# Shaping a nanobody against the FAD assembly factor SdhE

Our target is SdhE from Candidatus Pelagibacteraceae: MNKLDAIKRKIKYRSEYRGIKEMDLLLGSFVKKYINIFDYNELLSLYEILEKDDDVIFKWYTGKKENINIPKNKVSDTLKKFKLK

Our starting binder is a 125-residue nanobody: QVQLVESGGGSVQAGGSLRLSCAASGSTFDVVVYGWFRQAPGKEREGVAALLPGFGFTYYANSVKGRFTVSLDNAKNTVYLQMNSLKPEDTALYYCAAVLHLIRDPLDPAKYAYWGQGTQVTVSA

A model of the two together, with the target as the first chain:
């Protein structure tokens, strides 16, 4: 039962405390919107993305590079389309 | 490898406006942050404004907020600094700079890898 709560806690921490203001804002806002919408497997996919370096995520998000280290799935597609505000 | 060429400097009376341009060439697709910096005689180079392409994040030194606007024309790979309500204290050599990765402080000149030659702005009382 605590497995879901444990992964949500890890996701919240990783999205809010990255040390780059732009990435804290982008990923923190995304997590705030979706953390109670995604199921457990989707949360695992989200955590896998959050484990990547900020440069990797940012360059992938802004279309600067295709990056095979960001798996293409429902969660990454949702993040790619996410707009701040 | 990014090359940066500034233009648009000149002399203007206090209260006037200038628009600086920074034409970027080379690996411009890889640029993560563009910055504008300035250096007055006898002073250290300081951050003025910065912009992250594609995302619209902009940063301004407190001394220029509300007066200066940084922007990017992606089609021309040109970064602009619109400088309004200019003051004599804005007199400096202005530089465009770029870096290919995220940095914690976009106004820190020590974090930038590519630099232009500078363009002079002189504001008379």
């Amino acid at each position: 039962m605590n497995k879901l709560d444990a992964i949500k806690r890890k996701i919240k921490y990783r999205s809010e405390y990255r040390g780059i203001k732009e990435m804290d804002l982008l990923l923190g806002s995304f997590v705030k919107k979706y953390i109670n919408i995604f199921d457990y497997n989707e949360l695992l996919s989200l955590y896998e993305i959050l484990e990547k370096d900020d440069d990797v995520i940012f360059k992938w998000y802004t279309g600067k590079k295709e990056n095979i280290n960001i798996p293409k799935n429902k969660v990454s597609d949702t993040l790619k389309k996410f707009k701040l505000k | 490898q990014v090359q940066l060429v500034e233009s648009g400097g000149g002399s203007v009376q206090a209260g006037g406006s200038l628009r600086l341009s920074c034409a970027a060439s080379g690996s411009t697709f890889d640029v993560v942050v563009y910055g504008w910096f300035r250096q007055a005689p006898g002073k250290e180079r300081e951050g003025v404004a910065a912009l992250l392409p594609g995302f619209g994040f902009t940063y301004y030194a407190n001394s220029v907020k509300g007066r200066f606007t940084v922007s990017l024309d992606n089609a021309k790979n040109t970064v602009y600094l619109q400088m309004n309500s200019l003051k004599p204290e804005d007199t400096a050599l202005y530089y465009c700079a770029a870096v290919l990765h995220l940095i914690r402080d976009p106004l820190d000149p020590a974090k930038y890898a590519y630099w232009g030659q500078g363009t002079q702005v002189t504001v008379s009382a």

Let's look at the site. The target offers a helical surface around E22 and F58, flanked by loops carrying G19, I20 and K64. The nanobody meets it with its binding loops: CDR1 lies beside K64, CDR2 covers E22 and F58, and CDR3 reaches toward I20 and D55.

Numbering runs sequentially along each chain, without an antibody scheme. However plausible they seem, all these structures and binding effects are predictions, and none is measured. A script picks substitutions and applies them to the best design so far, which we call the reference.

## 1. R104→V

We begin in CDR3, where R104 rests against target G19 and hydrogen-bonds to its backbone. The affinity prediction for R104→V shows no real departure from the reference.

Valine loses the hydrogen bond and only grazes target G19 and I20, so that bond probably contributes little. We keep arginine.

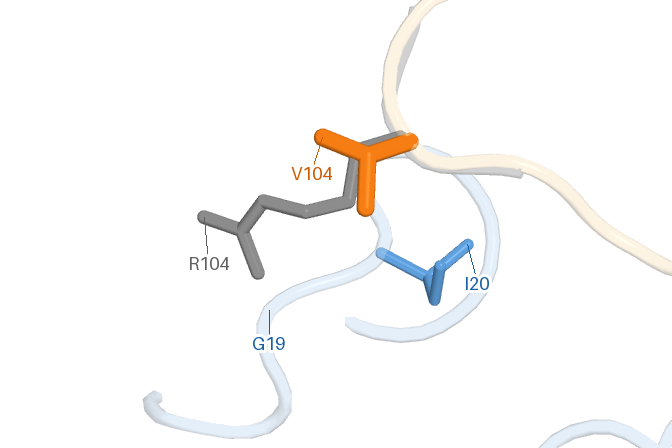
R104→V beside target G19 and I20, with the old side chain gray, the new one orange and target residues blue. Here and below, any dashes link polar atoms that lie close in one sampled model; the text follows the consensus of the predictions, so the two can differ.

## 2. F57→A and L100→Q

In CDR2, F57 lies against target E22, L25 and L84, while L100 in CDR3 makes a backbone hydrogen bond to target K59. Given F57→A and L100→Q, the design is expected to fall short of the reference.

The model cannot place this binder reliably, so we have no new contacts to read. Losing the ring's broad nonpolar surface is a plausible cause, although neither substitution is tested alone.

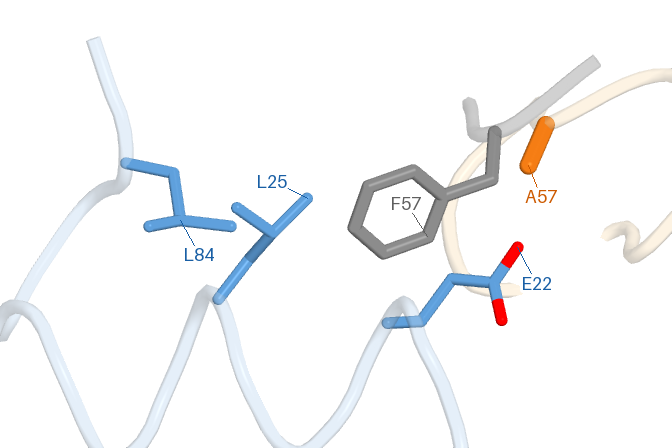
F57→A with target E22, L25 and L84.

## 3. F29→Y, L102→Y and R104→K

F29 in CDR1 leans on target G63 and K64. In CDR3, L102 nestles among target I20, M23, D54 and F58, and R104 bonds to target G19. With two tyrosines and a lysine in their places, the modelled binder appears to underperform the reference badly.

No dependable pose emerges. Position 104 has already tolerated valine, so we might suspect crowding at 102, but this design cannot separate the causes.

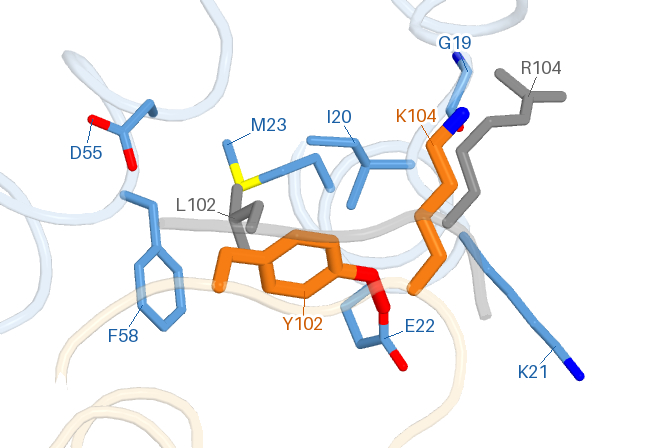
L102→Y and R104→K with target G19 through M23, D55 and F58.

## 4. F55→Y and Y59→K

Back in CDR2, F55 touches target L26, F58, Y61 and L84, and Y59 hydrogen-bonds to target E22. As long as F55→Y and Y59→K are included together, the binder is predicted to trail far behind the reference.

Its placement is again uncertain. The added hydroxyl at 55 may be unwelcome among nonpolar neighbors, or lysine may be a poor substitute for the ring at 59.

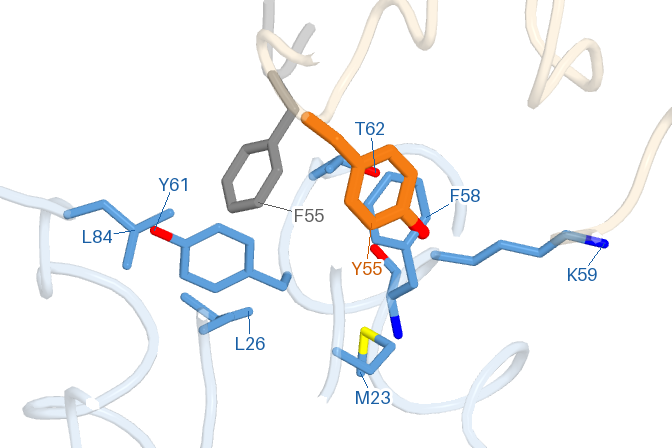
F55→Y, overlaid on the reference pose, near target L26, F58, Y61 and L84.

## 5. F29→K, V31→P and I103→V

In CDR1, F29 contacts target G63 and K64, and V31 makes a backbone hydrogen bond to that same lysine. I103 in CDR3 just brushes target I20. For F29→K, V31→P and I103→V together, predicted affinity declines steeply from the reference.

Without a trustworthy pose, we can only reason from chemistry. Proline restricts the backbone and lacks an amide hydrogen, which could disrupt the bond to target K64, and the new lysine might repel that residue.

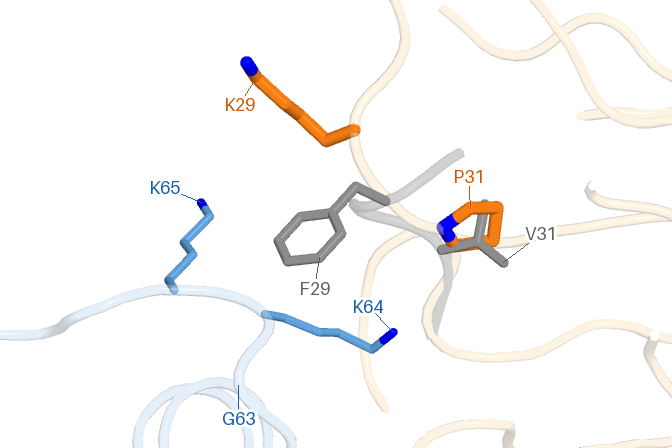
F29→K and V31→P, overlaid on the reference pose, beside target G63, K64 and K65.

## 6. P106→K

P106 in CDR3 scarcely reaches target E22. Given P106→K, the design is expected to surpass the reference in binding the target.

The lysine forms a salt bridge with target E22, and elsewhere binder V32 gains contact with target K64. A long, positive side chain meeting an acidic one is the likely explanation, though removing proline may also relax the loop. We carry this design forward as the reference.

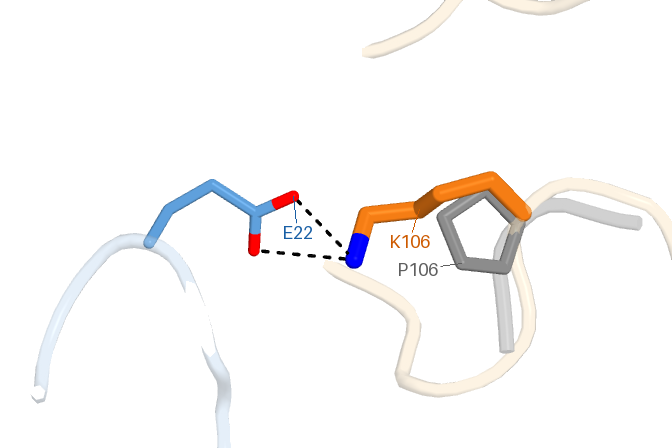
P106→K with target E22.

## 7. F29→L

Now we change only F29, the CDR1 ring against target G63 and K64. With F29→L in place, the binder appears to match the reference in predicted affinity.

Leucine finds no stable contact, binder V32 leaves target K64, and binder Y59 stops packing against target E22. These contacts seem dispensable, and the reference stands.

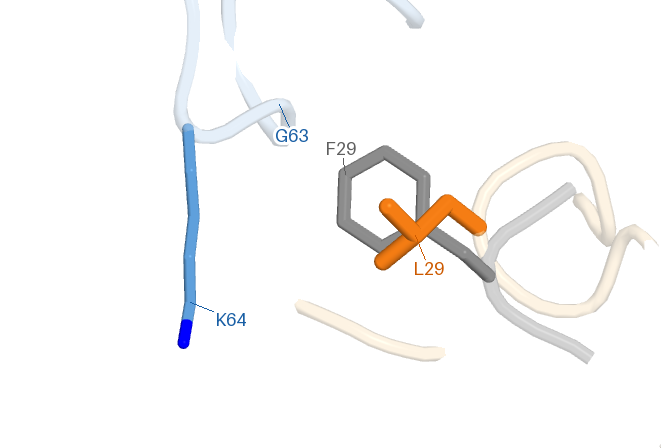
F29→L beside target G63 and K64.

## 8. P53→D and F55→L

Both positions belong to CDR2. P53 skims target K64, while F55 now spreads across target E22, L26, F58, Y61 and L84. As long as it carries P53→D and F55→L, the binder is predicted to outbind the reference by a wide margin.

Aspartate settles against target K64 and forms a salt bridge, while leucine confines itself to target F58 and Y61. Charge pairing, an easier fit or both could explain the gain. Both substitutions enter the reference.

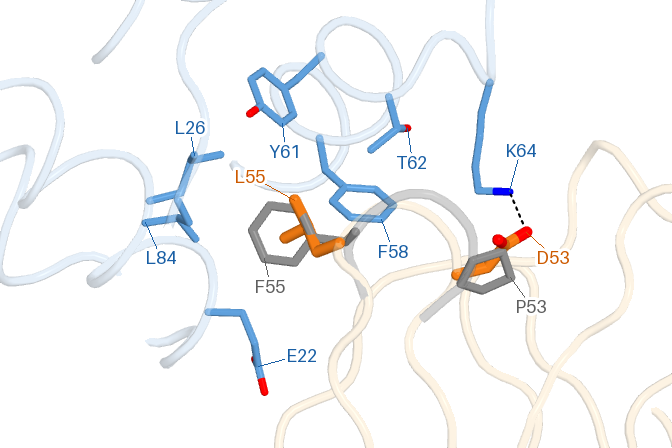
P53→D and F55→L with target residues including F58, Y61 and K64.

## 9. L52→F, G54→I and R104→S

In CDR2, L52 sits against target E22 and F58, and G54 lightly touches target T62. R104 still bonds to the backbone of target G19. The prediction for L52→F, G54→I and R104→S is a large drop in affinity from the reference.

Phenylalanine keeps leucine's partners, isoleucine reaches target F58, T62 and K64, and serine loses the hydrogen bond. Meanwhile, binder D53, L55 and Y59 all lose packing contacts, suggesting that the added bulk displaces CDR2.

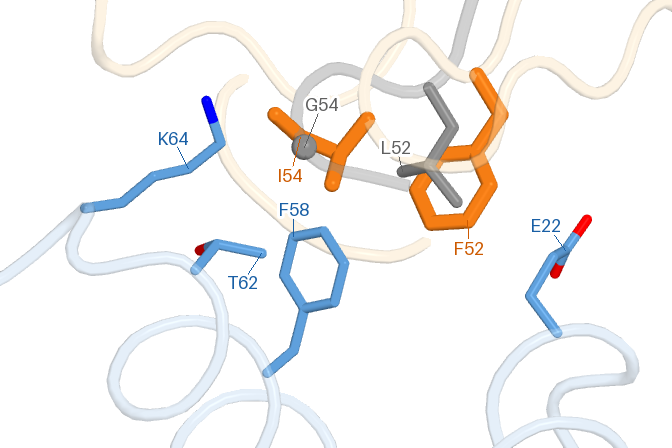
L52→F and G54→I with target E22, F58, T62 and K64.

## 10. L100→F

Recall that L100 in CDR3 holds target K59 through a backbone hydrogen bond. Given L100→F, the design is expected to bind about as well as the reference.

The bond survives and the ring adds no contact, so the backbone probably does the work here. Leucine stays.

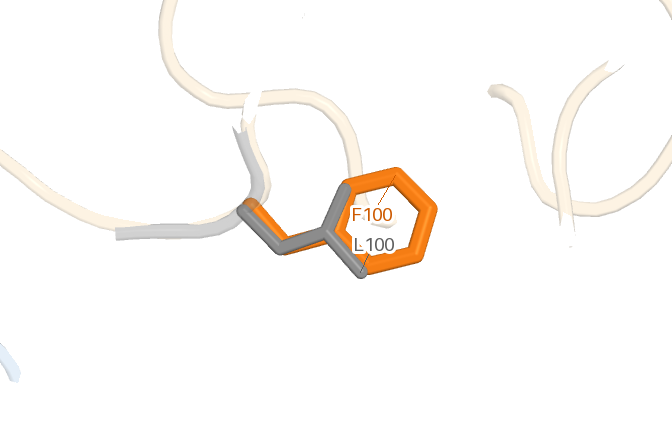
L100→F, with no target residue near enough to draw.

## 11. L102→Y

Here L102→Y comes alone. This CDR3 leucine fits among target I20, M23, D54 and F58, with a backbone hydrogen bond to target D55. With tyrosine in place, the modelled binder appears to bind far more weakly than the reference.

Tyrosine keeps target I20 and hydrogen-bonds to target E22, but gives up leucine's other partners. Binder L100 also loses its bond to target K59. The larger, more polar side chain apparently cannot occupy leucine's niche, which may help explain design 3.

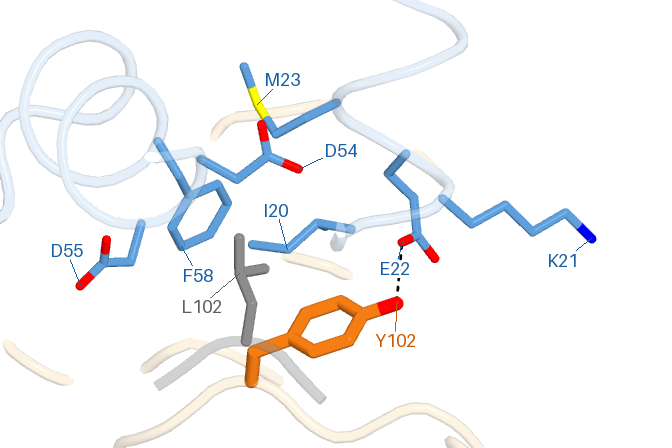
L102→Y among target I20, E22, M23, D54, D55 and F58.

## 12. K106→R

K106 in CDR3 forms our salt bridge to target E22, and K106→R preserves its charge. As long as arginine is there, the binder is predicted to underperform the reference.

Arginine makes the same salt bridge, so the contacts do not explain the difference. We keep lysine.

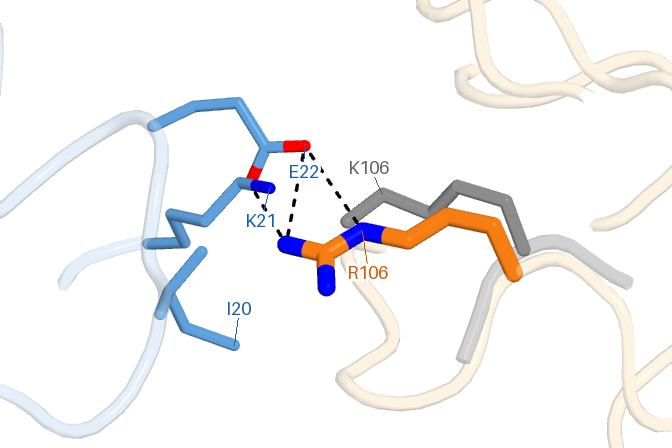
K106→R near target I20, K21 and E22.

## 13. F29→H and D53→I

F29 in CDR1 rests on target G63 and K64, and D53 in CDR2 pairs with that lysine's charge. For F29→H with D53→I, computed affinity is essentially unchanged from the reference.

Histidine contacts target K64 and hydrogen-bonds to its backbone, while isoleucine forfeits the salt bridge. Either the new bond compensates, or the bridge matters less than design 8 might suggest. Neither substitution is kept.

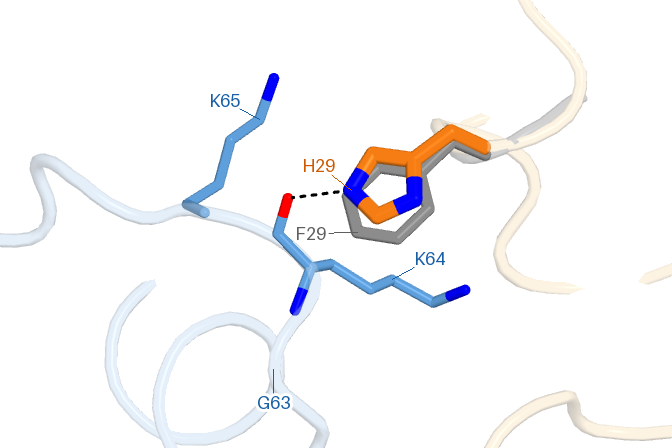
F29→H beside target G63, K64 and K65.

## 14. V32→T and L55→F

V32 in CDR1 touches target F58, and L55 in CDR2 touches target F58 and Y61. Given V32→T and L55→F, the design is expected to bind less well than the reference.

Threonine keeps valine's contact. The restored phenylalanine spreads to target E22, M23, L26 and T62, but binder F57 loses target L84 and binder Y59 loses its packing against target E22. The ring may unsettle its neighbors, or threonine's hydroxyl may suit target F58 poorly.

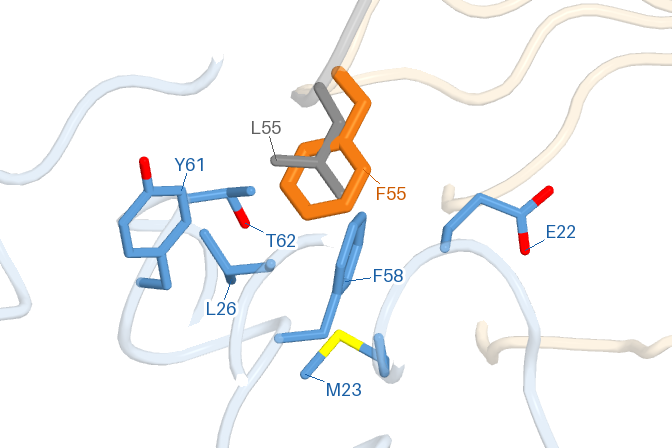
L55→F with target E22, M23, L26, F58, Y61 and T62.

## 15. V32→Q and L52→F

Binder V32 and L52 both press on target F58, and L52 also meets target E22. With V32→Q and L52→F in place, predicted binding falls far below that of the reference.

Both replacements keep those partners, yet binder L55 and Y59 lose packing against target Y61 and E22, respectively. Design 9 shares these losses and L52→F, which points to crowding at 52 without isolating it.

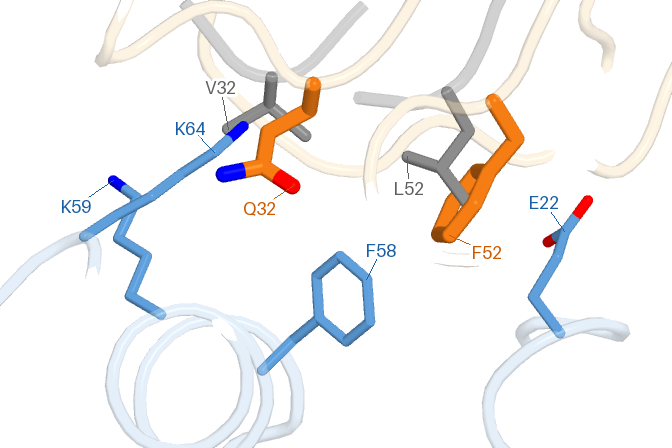
V32→Q and L52→F with target E22, F58, K59 and K64.

## 16. F29→Q, Y59→D and I103→L

Here we change each binding loop. F29 lies on target G63 and K64, Y59 hydrogen-bonds to target E22, and I103 brushes target I20. As long as F29→Q, Y59→D and I103→L are included, the binder is predicted to outbind the reference.

Glutamine and leucine make only glancing contact. Aspartate forms a salt bridge with target K21, a plausible source of the gain, though we cannot credit it alone. Like charges also approach, with binder D59 near target E22 and binder K106 near target K21, but the cluster seems to tolerate them. We keep all three substitutions.

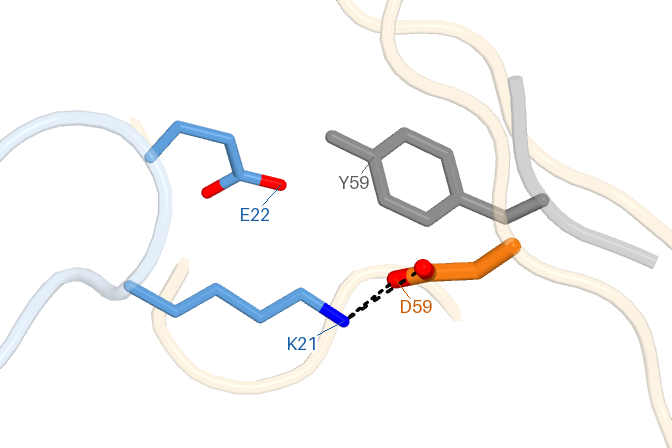
Y59→D with target K21 and E22.

## What this target wants

Design 16 is our best overall, with far stronger predicted binding than the start. It carries F29→Q, P53→D, F55→L, Y59→D, I103→L and P106→K.

Here is its sequence: QVQLVESGGGSVQAGGSLRLSCAASGSTQDVVVYGWFRQAPGKEREGVAALLDGLGFTDYANSVKGRFTVSLDNAKNTVYLQMNSLKPEDTALYYCAAVLHLLRDKLDPAKYAYWGQGTQVTVSA

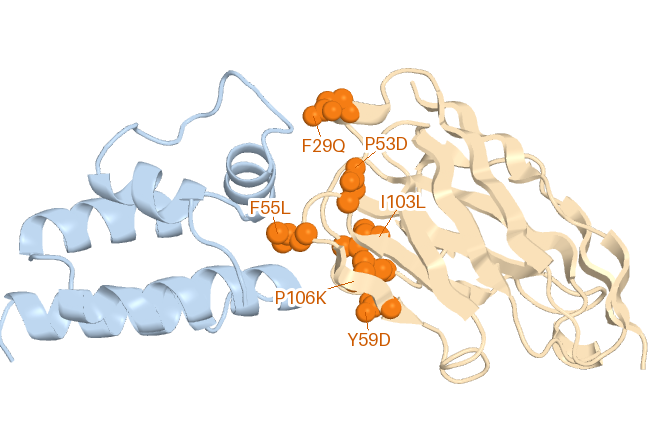
The final complex, with the target pale blue, the binder pale orange and side chains that differ from the start as orange spheres.

So what do the predictions favor? At the center, they favor compact nonpolar side chains around target F58: valine at binder position 32 and leucines at 52, 55 and 102, with F57 alongside. The evidence is clearest at 102, since the others change only in combination.

Around that core, they favor complementary charges. Lysine at binder position 106 pairs with target E22 and is preferred to arginine. Aspartates at 53 and 59 meet target K64 and K21, though their individual worth is unresolved. Binder positions 31 and 100 supply backbone hydrogen bonds, while 29 and 104 accept some variety.

Above all, the predictions discourage tyrosine at 102. More tentatively, they discourage aromatic rings at 52 and 55, polar residues at 32, bulk at 54, alanine at 57 and proline at 31. On this surface, a side chain that preserves its neighbors' contacts seems a better bet than a larger one that reaches more of the target.